# Reading a nanobody's interface with a ferredoxin domain

An aspartate stands out at this site, lying in a loop between a glycine and a glutamate, beside strands that mix charged and nonpolar side chains. It belongs to our target, a 2Fe-2S ferredoxin-type domain-containing protein from Acidobacteriota.

Target: MAAPTTLFRPFTRLVKITILGKEFEVPENNPLLRCFQYLAPEAISYGRFCWNGECQSCRISFDLGDESASRAAISCKLMVQDGMRINGLTSEIRYGLRTLDLPKADE

Starting nanobody: EVQLVESGGGLVQAGGSLGLSCSASGLTISDYEMGWYRQAPGKQREFVARIYSYGGKSYADTVKGRFTISRDNAKNTVYLQMNSLKPEDTAVYYCSSFNPFGDSYWGQGTLVTVSS

Predicted structure:
């Protein structure tokens, strides 16, 4: 069952992010894990995520452009920014996003 | 034990080309973000290029169009092809690995000197 829309922080528009090189539009003003939930509501809602920063299952790596250093973050605590590029995912997040047909690592 | 070993550095004339290699052991490079950084004497280490586990690449503005990062996953080796070299490219070049779920690793570096 998809999470109720009342779980999202208020938003009036979508911002653009990339996940492993693929573009998506997600709600502004929300943590990144909530944005993953927006994209894959059932899989993320039923995933084993603590949503409070304790379990580290929602870890990702990201940057904000070519000159931006890559950083690790826990997506349940990282507020989304327009132009955010998600370049690495935990197994838990990758499985939760499996319906998005994300590219595999170069084979 | 993880080990990154750079090779291919040397002396080259301005306008010339040079290829660097980074052989990895103790990790599988296709699972990591691999990168090249450089440090000139008296300066901070600066980003040059990176290749993400999914295959995407990024470059510092100062090297775009001149440098190319690539990898050969079967040989567990990352490459940096440097063309149109300038004296400003003189530095020790370091290979790096970044793992969001673990430690980052650095090689010991290979010196590139570009003479005018």
């Amino acid at each position: 069952m998809a999470a109720p829309t009342t779980l999202f922080r208020p938003f009036t528009r979508l911002v653009k992010i990339t996940i492993l090189g693929k573009e998506f539009e997600v709600p502004e003003n929300n943590p990144l894990l909530r944005c993953f939930q927006y994209l894959a509501p059932e899989a993320i809602s039923y995933g084993r995520f603590c949503w409070n920063g304790e379990c580290q299952s929602c870890r990702i790596s990201f940057d904000l452009g070519d000159e931006s250093a890559s950083r690790a973050a826990i997506s349940c605590k990282l507020m989304v920014q327009d132009g955010m590029r998600i370049n690495g995912l935990t197994s838990e997040i990758r499985y939760g996003l499996r319906t998005l047909d994300l590219p595999k690592a170069d084979e | 034990e993880v080990q990154l070993v750079e090779s291919g550095g040397g002396l080259v004339q301005a306008g010339g080309s040079l290829g660097l290699s980074c052989s990895a052991s103790g990790l599988t490079i296709s699972d990591y973000e691999m990168g090249w950084y450089r440090q000139a004497p008296g300066k901070q280490r600066e980003f040059v290029a990176r290749i993400y586990s999914y295959g995407g690449k990024s470059y510092a503005d100062t090297v775009k169009g001149r440098f190319t990062i690539s990898r050969d996953n079967a040989k567990n080796t990352v490459y940096l092809q440097m063309n149109s070299l300038k004296p400003e490219d003189t530095a020790v070049y370091y290979c790096s690995s970044f793992n969001p779920f673990g430690d980052s690793y650095w090689g010991q570096g290979t010196l590139v000197t570009v003479s005018s």

The structures here are computed models, so read every effect on binding as a prediction. Numbering runs sequentially along each chain, without an antibody scheme. All mutations are in the binder, and each design is compared with the best so far, the working design.

## 1. R50N+P100F

Q: Does R50N+P100F hurt binding?

A: Yes, predicted binding weakens. In CDR2, Arg50 hydrogen-bonds to the backbone of target Asp66 and Ser68, whereas asparagine finds no lasting partner. In CDR3, Phe100 gives up proline's contact with target Ala72 but reaches Ile60, Gly88, Leu89 and Thr90. This design cannot separate their effects.

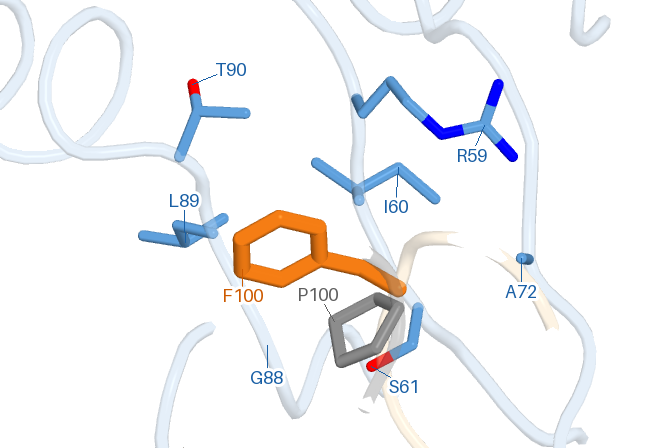
P100F near target Ile60, Leu89 and Thr90, with the old side chain gray, the new one orange and target residues blue. Dashes in these pictures mark polar contacts in a single prediction; only those that persist from model to model count as bonds in the text.

## 2. Y52W+S53K+F101I

Q: If Y52W+S53K+F101I were the only change, would binding stay the same?

A: No, it is predicted to decrease. In CDR2, Trp52 lacks tyrosine's hydrogen bonds to target Asp63 and Arg85, while Lys53 gains a backbone bond to target Asp106. In CDR3, Ile101 only grazes target Arg59 and Thr90, where phenylalanine lay snugly. No single mutation can be blamed.

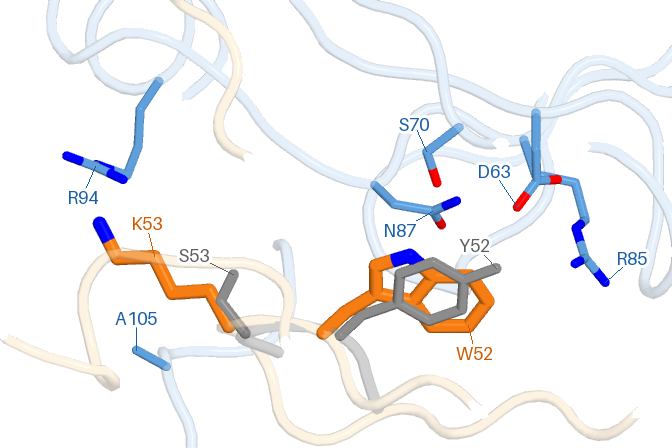
Y52W+S53K with target Asp63, Arg85 and Asn87.

## 3. G55T

Q: How should G55T rank against the working design?

A: Below it in predicted binding. Thr55 rests against target Asp106, which glycine only brushes, and its CDR2 neighbors gain hydrogen bonds. These contacts do not explain the decline.

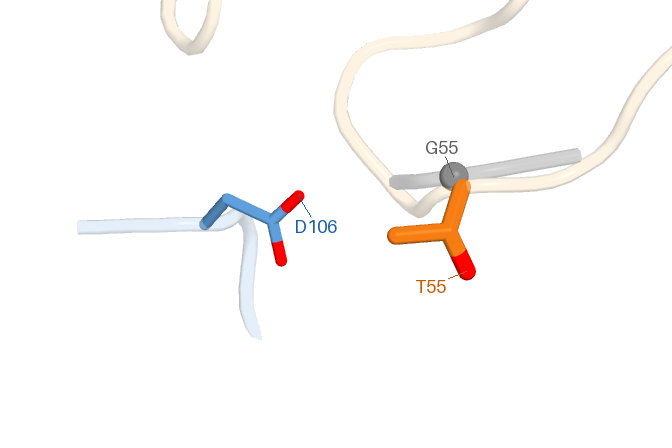
G55T beside target Asp106.

## 4. F98V+P100V+F101M

Q: Suppose we introduce F98V+P100V+F101M into CDR3. What happens to binding?

A: It is predicted to improve, and this becomes the working design. Val98 loses phenylalanine's contacts with target Ser70, Arg71 and Ala72. Val100 keeps the backbone hydrogen bond to target Arg59 and settles against Ile60, Gly88 and Leu89, plausibly a good home for a nonpolar branch. Met101 lies along target Gln56 and Arg59. The credit belongs to the combination.

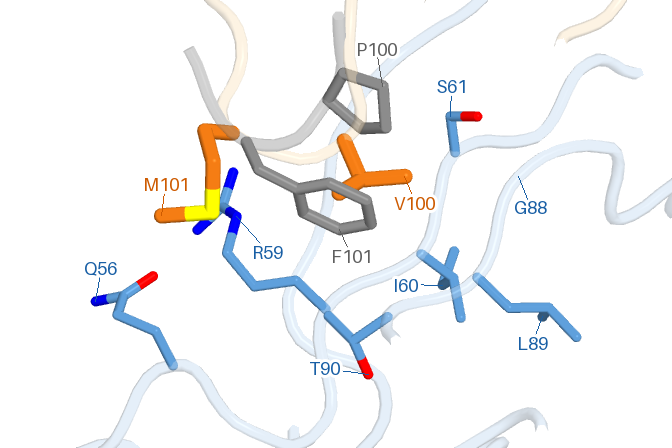
P100V+F101M with target Gln56, Arg59, Ile60 and Leu89.

## 5. R50K+S58I

Q: Is R50K+S58I an improvement?

A: No, the prediction is a regression. Like arginine in the working design, Lys50 forms a salt bridge with target Asp63, but it misses the Asp66 backbone. In CDR2, Ile58 loses serine's contact with target Asp66, and the binder's framework Lys64 loses its salt bridge to that residue.

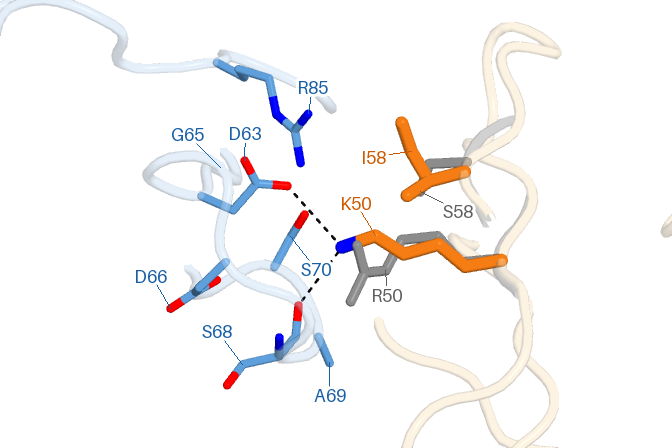
R50K+S58I with target Asp63, Asp66, Ser68 and Arg85.

## 6. S58I

Q: What is the impact of S58I alone on binding strength?

A: Predicted strength increases, and we carry it forward. Ile58 hardly meets the target, and the same links to target Asp66 disappear. However, binder Glu33 engages target Ser70 more fully, and binder Phe47 meets target Glu67, so a shifted fit may be responsible. Design 5 differs only by Lys50, which points to lysine as its handicap.

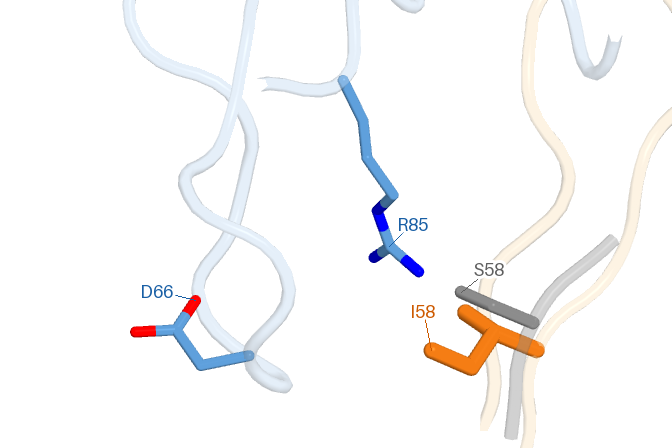
S58I near target Asp66 and Arg85.

## 7. I58S+V98F

Q: Does I58S+V98F hurt binding?

A: No, it helps in the model, giving a new working design. Ser58 hydrogen-bonds to target Asp66 and Arg85, and binder Arg50 regains the Asp63 salt bridge and the bond to the Asp66 backbone. Phe98 covers target Ser70, Arg71 and Ala72, while valine only skims Ser70. This sequence differs from design 4 only at position 98, so with Ser58 present, phenylalanine is favored over valine.

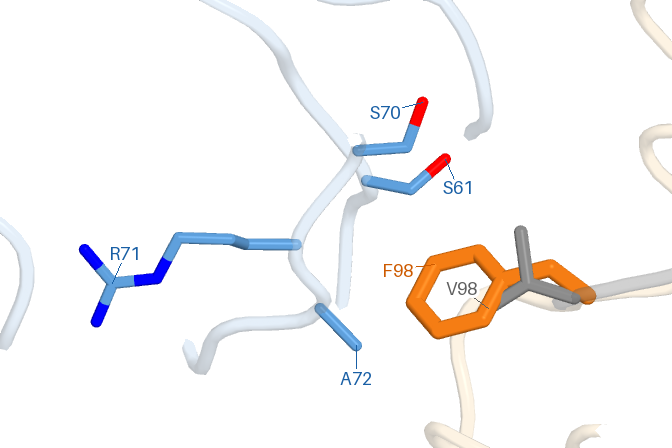
V98F with target Ser70, Arg71 and Ala72.

## 8. R50D+Y54A+G102D

Q: With R50D+Y54A+G102D, would binding stay the same?

A: No, predicted binding falls sharply, and the binder cannot be placed reliably. Asp50 would bring negative charge toward target Asp63. In CDR2, Ala54 removes the ring that touches target Leu20, Gly21 and Asn87. In CDR3, Asp102 replaces a glycine near target Ala72. Any of these could contribute.

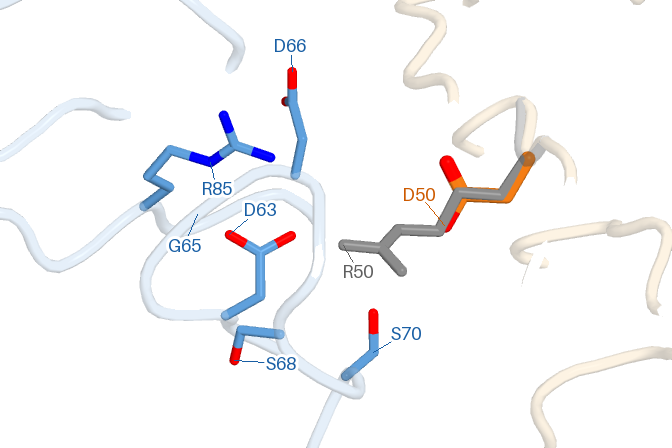
R50D, laid onto the earlier design's pose, near target Asp63, Asp66 and Arg85.

## 9. V100D

Q: Where does V100D rank?

A: Below the working design in predicted binding. Asp100 keeps the backbone bond to target Arg59 and the contact with Ile60, but no longer fits against Arg59, Gly88 or Leu89. A carboxylate probably suits this partly nonpolar patch poorly, despite the nearby arginine.

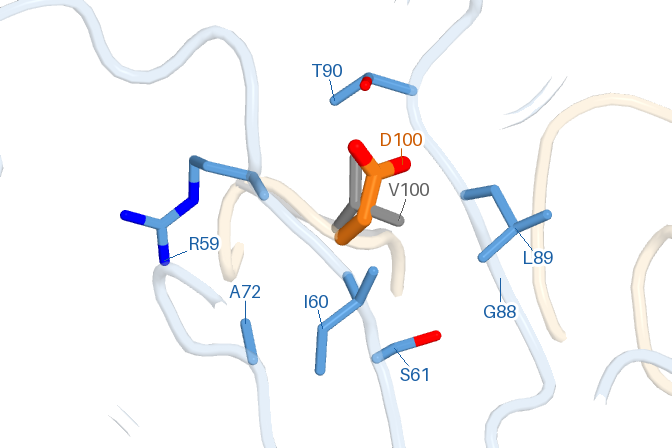
V100D with target Arg59, Ile60, Gly88 and Leu89.

## 10. R50N

Q: Suppose R50N is introduced alone. What follows?

A: Binding is expected to weaken greatly. Arg50 pairs with target Asp63 and donates hydrogen bonds to the backbone of Gly65, Asp66 and Ser68. Short, neutral asparagine merely brushes target Ala69 and Ser70, and binder Ser58 also lets go of target Asp66. Arginine seems to anchor this whole loop.

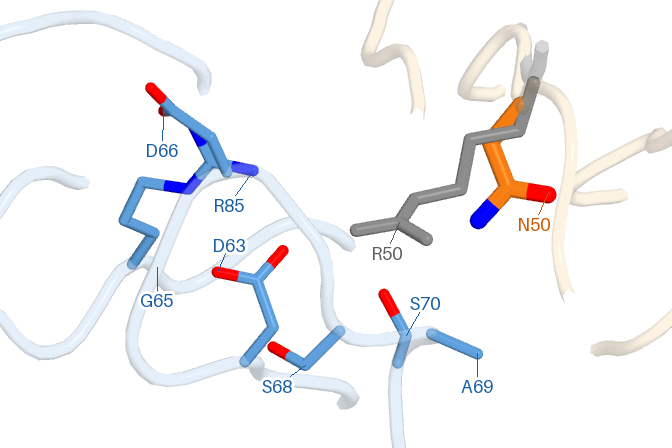
R50N with target Asp63, Gly65, Asp66 and Ser68.

## 11. R50S

Q: Does R50S improve binding?

A: No, it is a large predicted regression. Ser50 makes no stable contact, and binder Ser58 and Lys64 both lose target Asp66. Binder Phe47 gains contact with target Glu67, evidently too little to compensate. Polarity without arginine's reach and charge appears insufficient.

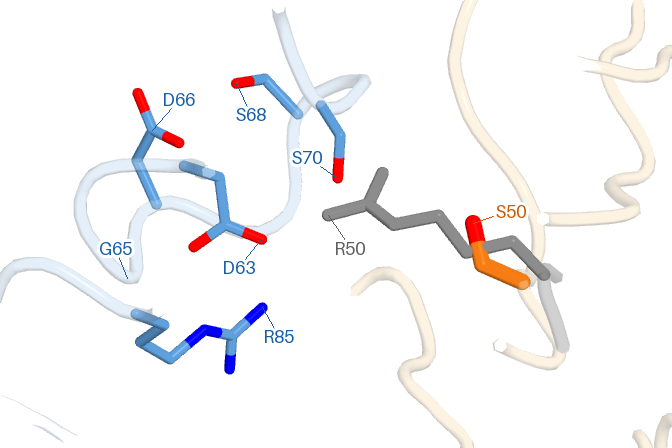
R50S with target Asp63, Asp66 and Ser68.

## 12. Y54K

Q: How does Y54K affect binding strength?

A: Predicted strength drops steeply, with no dependable placement of the binder. Tyrosine lays a flat ring against target Leu20, Gly21 and Asn87. A flexible, charged lysine may be a poor substitute, though there are no trustworthy new contacts to check.

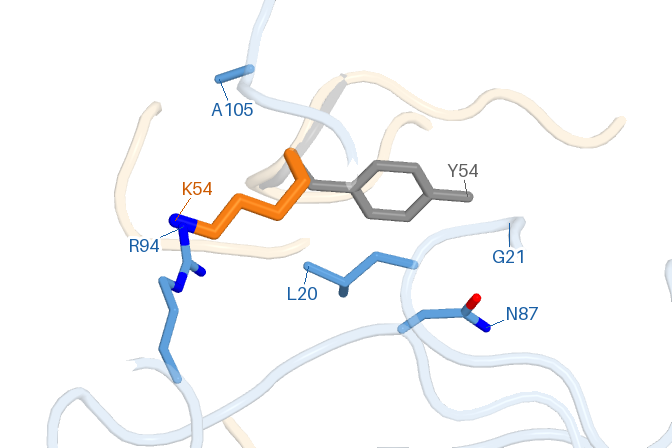
Y54K, laid onto the earlier design's pose, near target Leu20, Gly21 and Asn87.

## 13. Y54K+V100F

Q: Does Y54K+V100F hurt binding?

A: Yes, severely in the model, and the arrangement of the complex is again uncertain. Phe100 would put more bulk where valine meets target Ile60 and Leu89. Since Y54K alone does similar damage, we learn only that phenylalanine fails to rescue it.

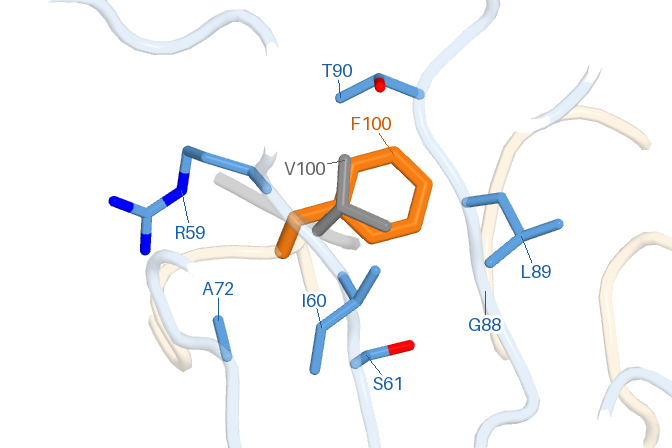
V100F, laid onto the earlier design's pose, near target Arg59, Ile60 and Leu89.

## 14. Y54N

Q: If Y54N were the only difference, would binding hold steady?

A: No, it is predicted to decrease, though less than with lysine. Asn54 still touches target Leu20 and hydrogen-bonds to the backbone of Leu20 and Asp106, but loses Gly21 and Asn87. Binder Ser58 also loses its bond to target Arg85. The new polar contacts apparently cannot replace the ring's broad surface.

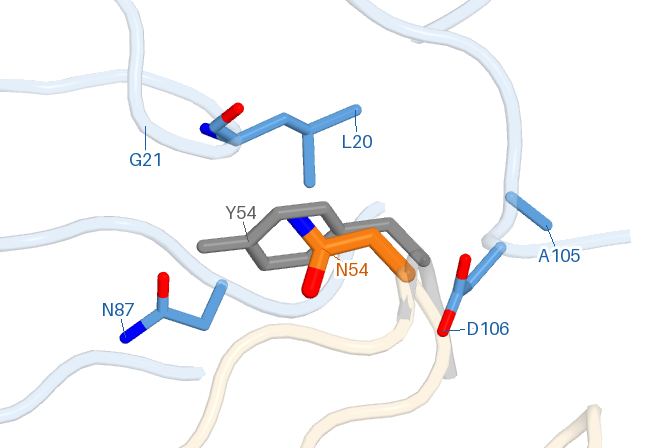
Y54N with target Leu20, Gly21, Asn87 and Asp106.

## 15. Y54R+S58I+F98L

Q: How does Y54R+S58I+F98L rank?

A: Far below the working design in predicted binding, without a credible docking. Arg54 replaces the ring beside target Leu20, Ile58 removes the hydroxyl near target Asp66, and Leu98 shrinks the side chain over target Arg71. The result resembles Y54K, but the arginine is not tested alone.

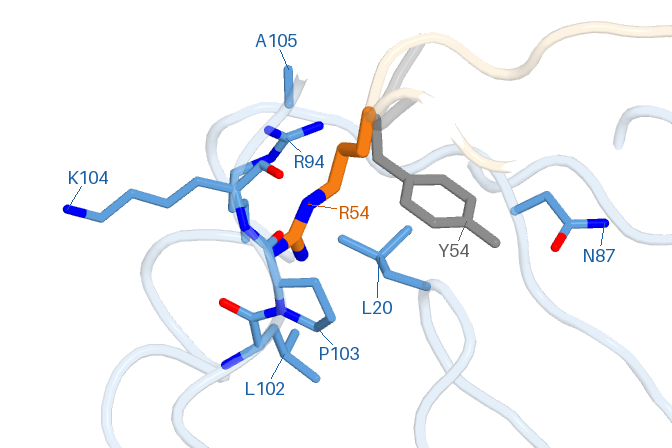
Y54R, laid onto the earlier design's pose, near target Leu20, Asn87 and Arg94.

## 16. S53I+F98I+M101Y

Q: Suppose we make S53I+F98I+M101Y. What happens?

A: Binding is predicted to weaken. Ile53, like serine, stays at the fringe, and Tyr101 meets target Gln56 and Arg59 as methionine does. Ile98 keeps target Ser70 but loses Arg71 and Ala72. That loss is a plausible cause, although binder Arg50 and Ser58 also shed hydrogen bonds.

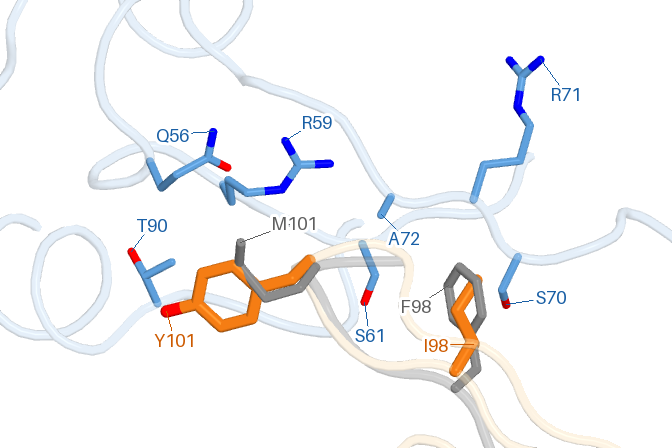
M101Y+F98I with target Gln56, Arg59, Ser70, Arg71 and Ala72.

## 17. Y52Q

Q: Is Y52Q an improvement?

A: No, predicted binding is about the same, so the working design stays. Gln52 keeps contact with target Asn87 but lacks tyrosine's hydrogen bonds to Asp63 and Arg85. Those bonds seem dispensable, which cautions against blaming their loss for design 2.

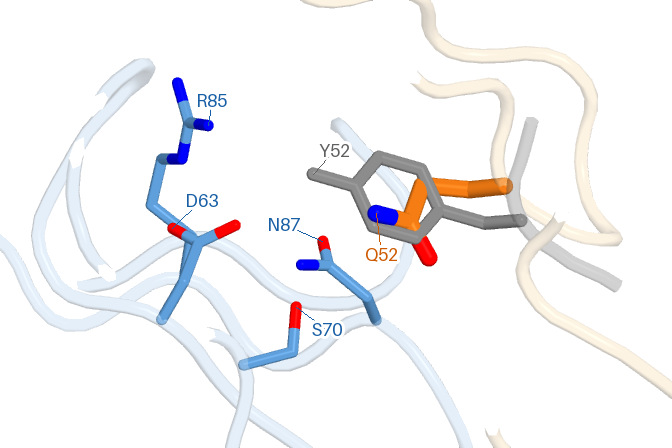
Y52Q with target Asp63, Arg85 and Asn87.

## What the target asks of a binder

The best overall is design 7, which differs from the start only by P100V+F101M. Its interface is modeled with confidence, and its predicted binding is far better.

Final nanobody: EVQLVESGGGLVQAGGSLGLSCSASGLTISDYEMGWYRQAPGKQREFVARIYSYGGKSYADTVKGRFTISRDNAKNTVYLQMNSLKPEDTAVYYCSSFNVMGDSYWGQGTLVTVSS

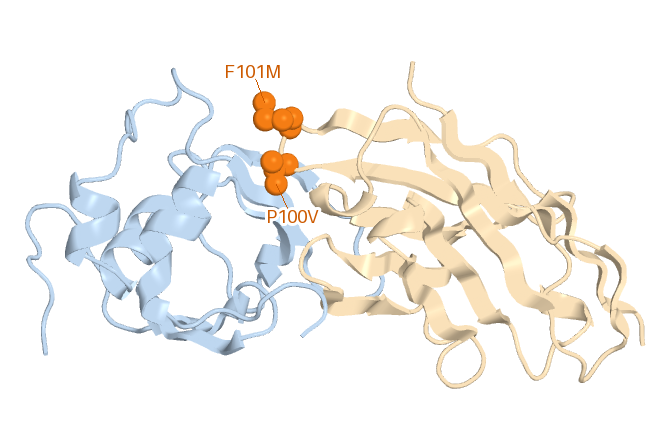
The final complex, with the target pale blue, the binder pale orange and side chains that differ from the start as orange spheres.

The predictions favor arginine at binder position 50, reaching target Asp63 and the loop around Asp66, and tyrosine at 54, lying against target Leu20, Gly21 and Asn87. In CDR3 they favor Phe98 across target Ser70 to Ala72, nonpolar Val100 against target Ile60, Gly88 and Leu89, and Met101 along target Gln56 and Arg59, though the gains from Val100 and Met101 are never separated. Binder Ser58 and Lys64 add polar contacts to target Asp66, but isoleucine at 58 helps in one background, and position 52 tolerates glutamine.

The predictions argue against short side chains or even lysine at 50, lysine or asparagine at 54, threonine at 55 and aspartate at 100.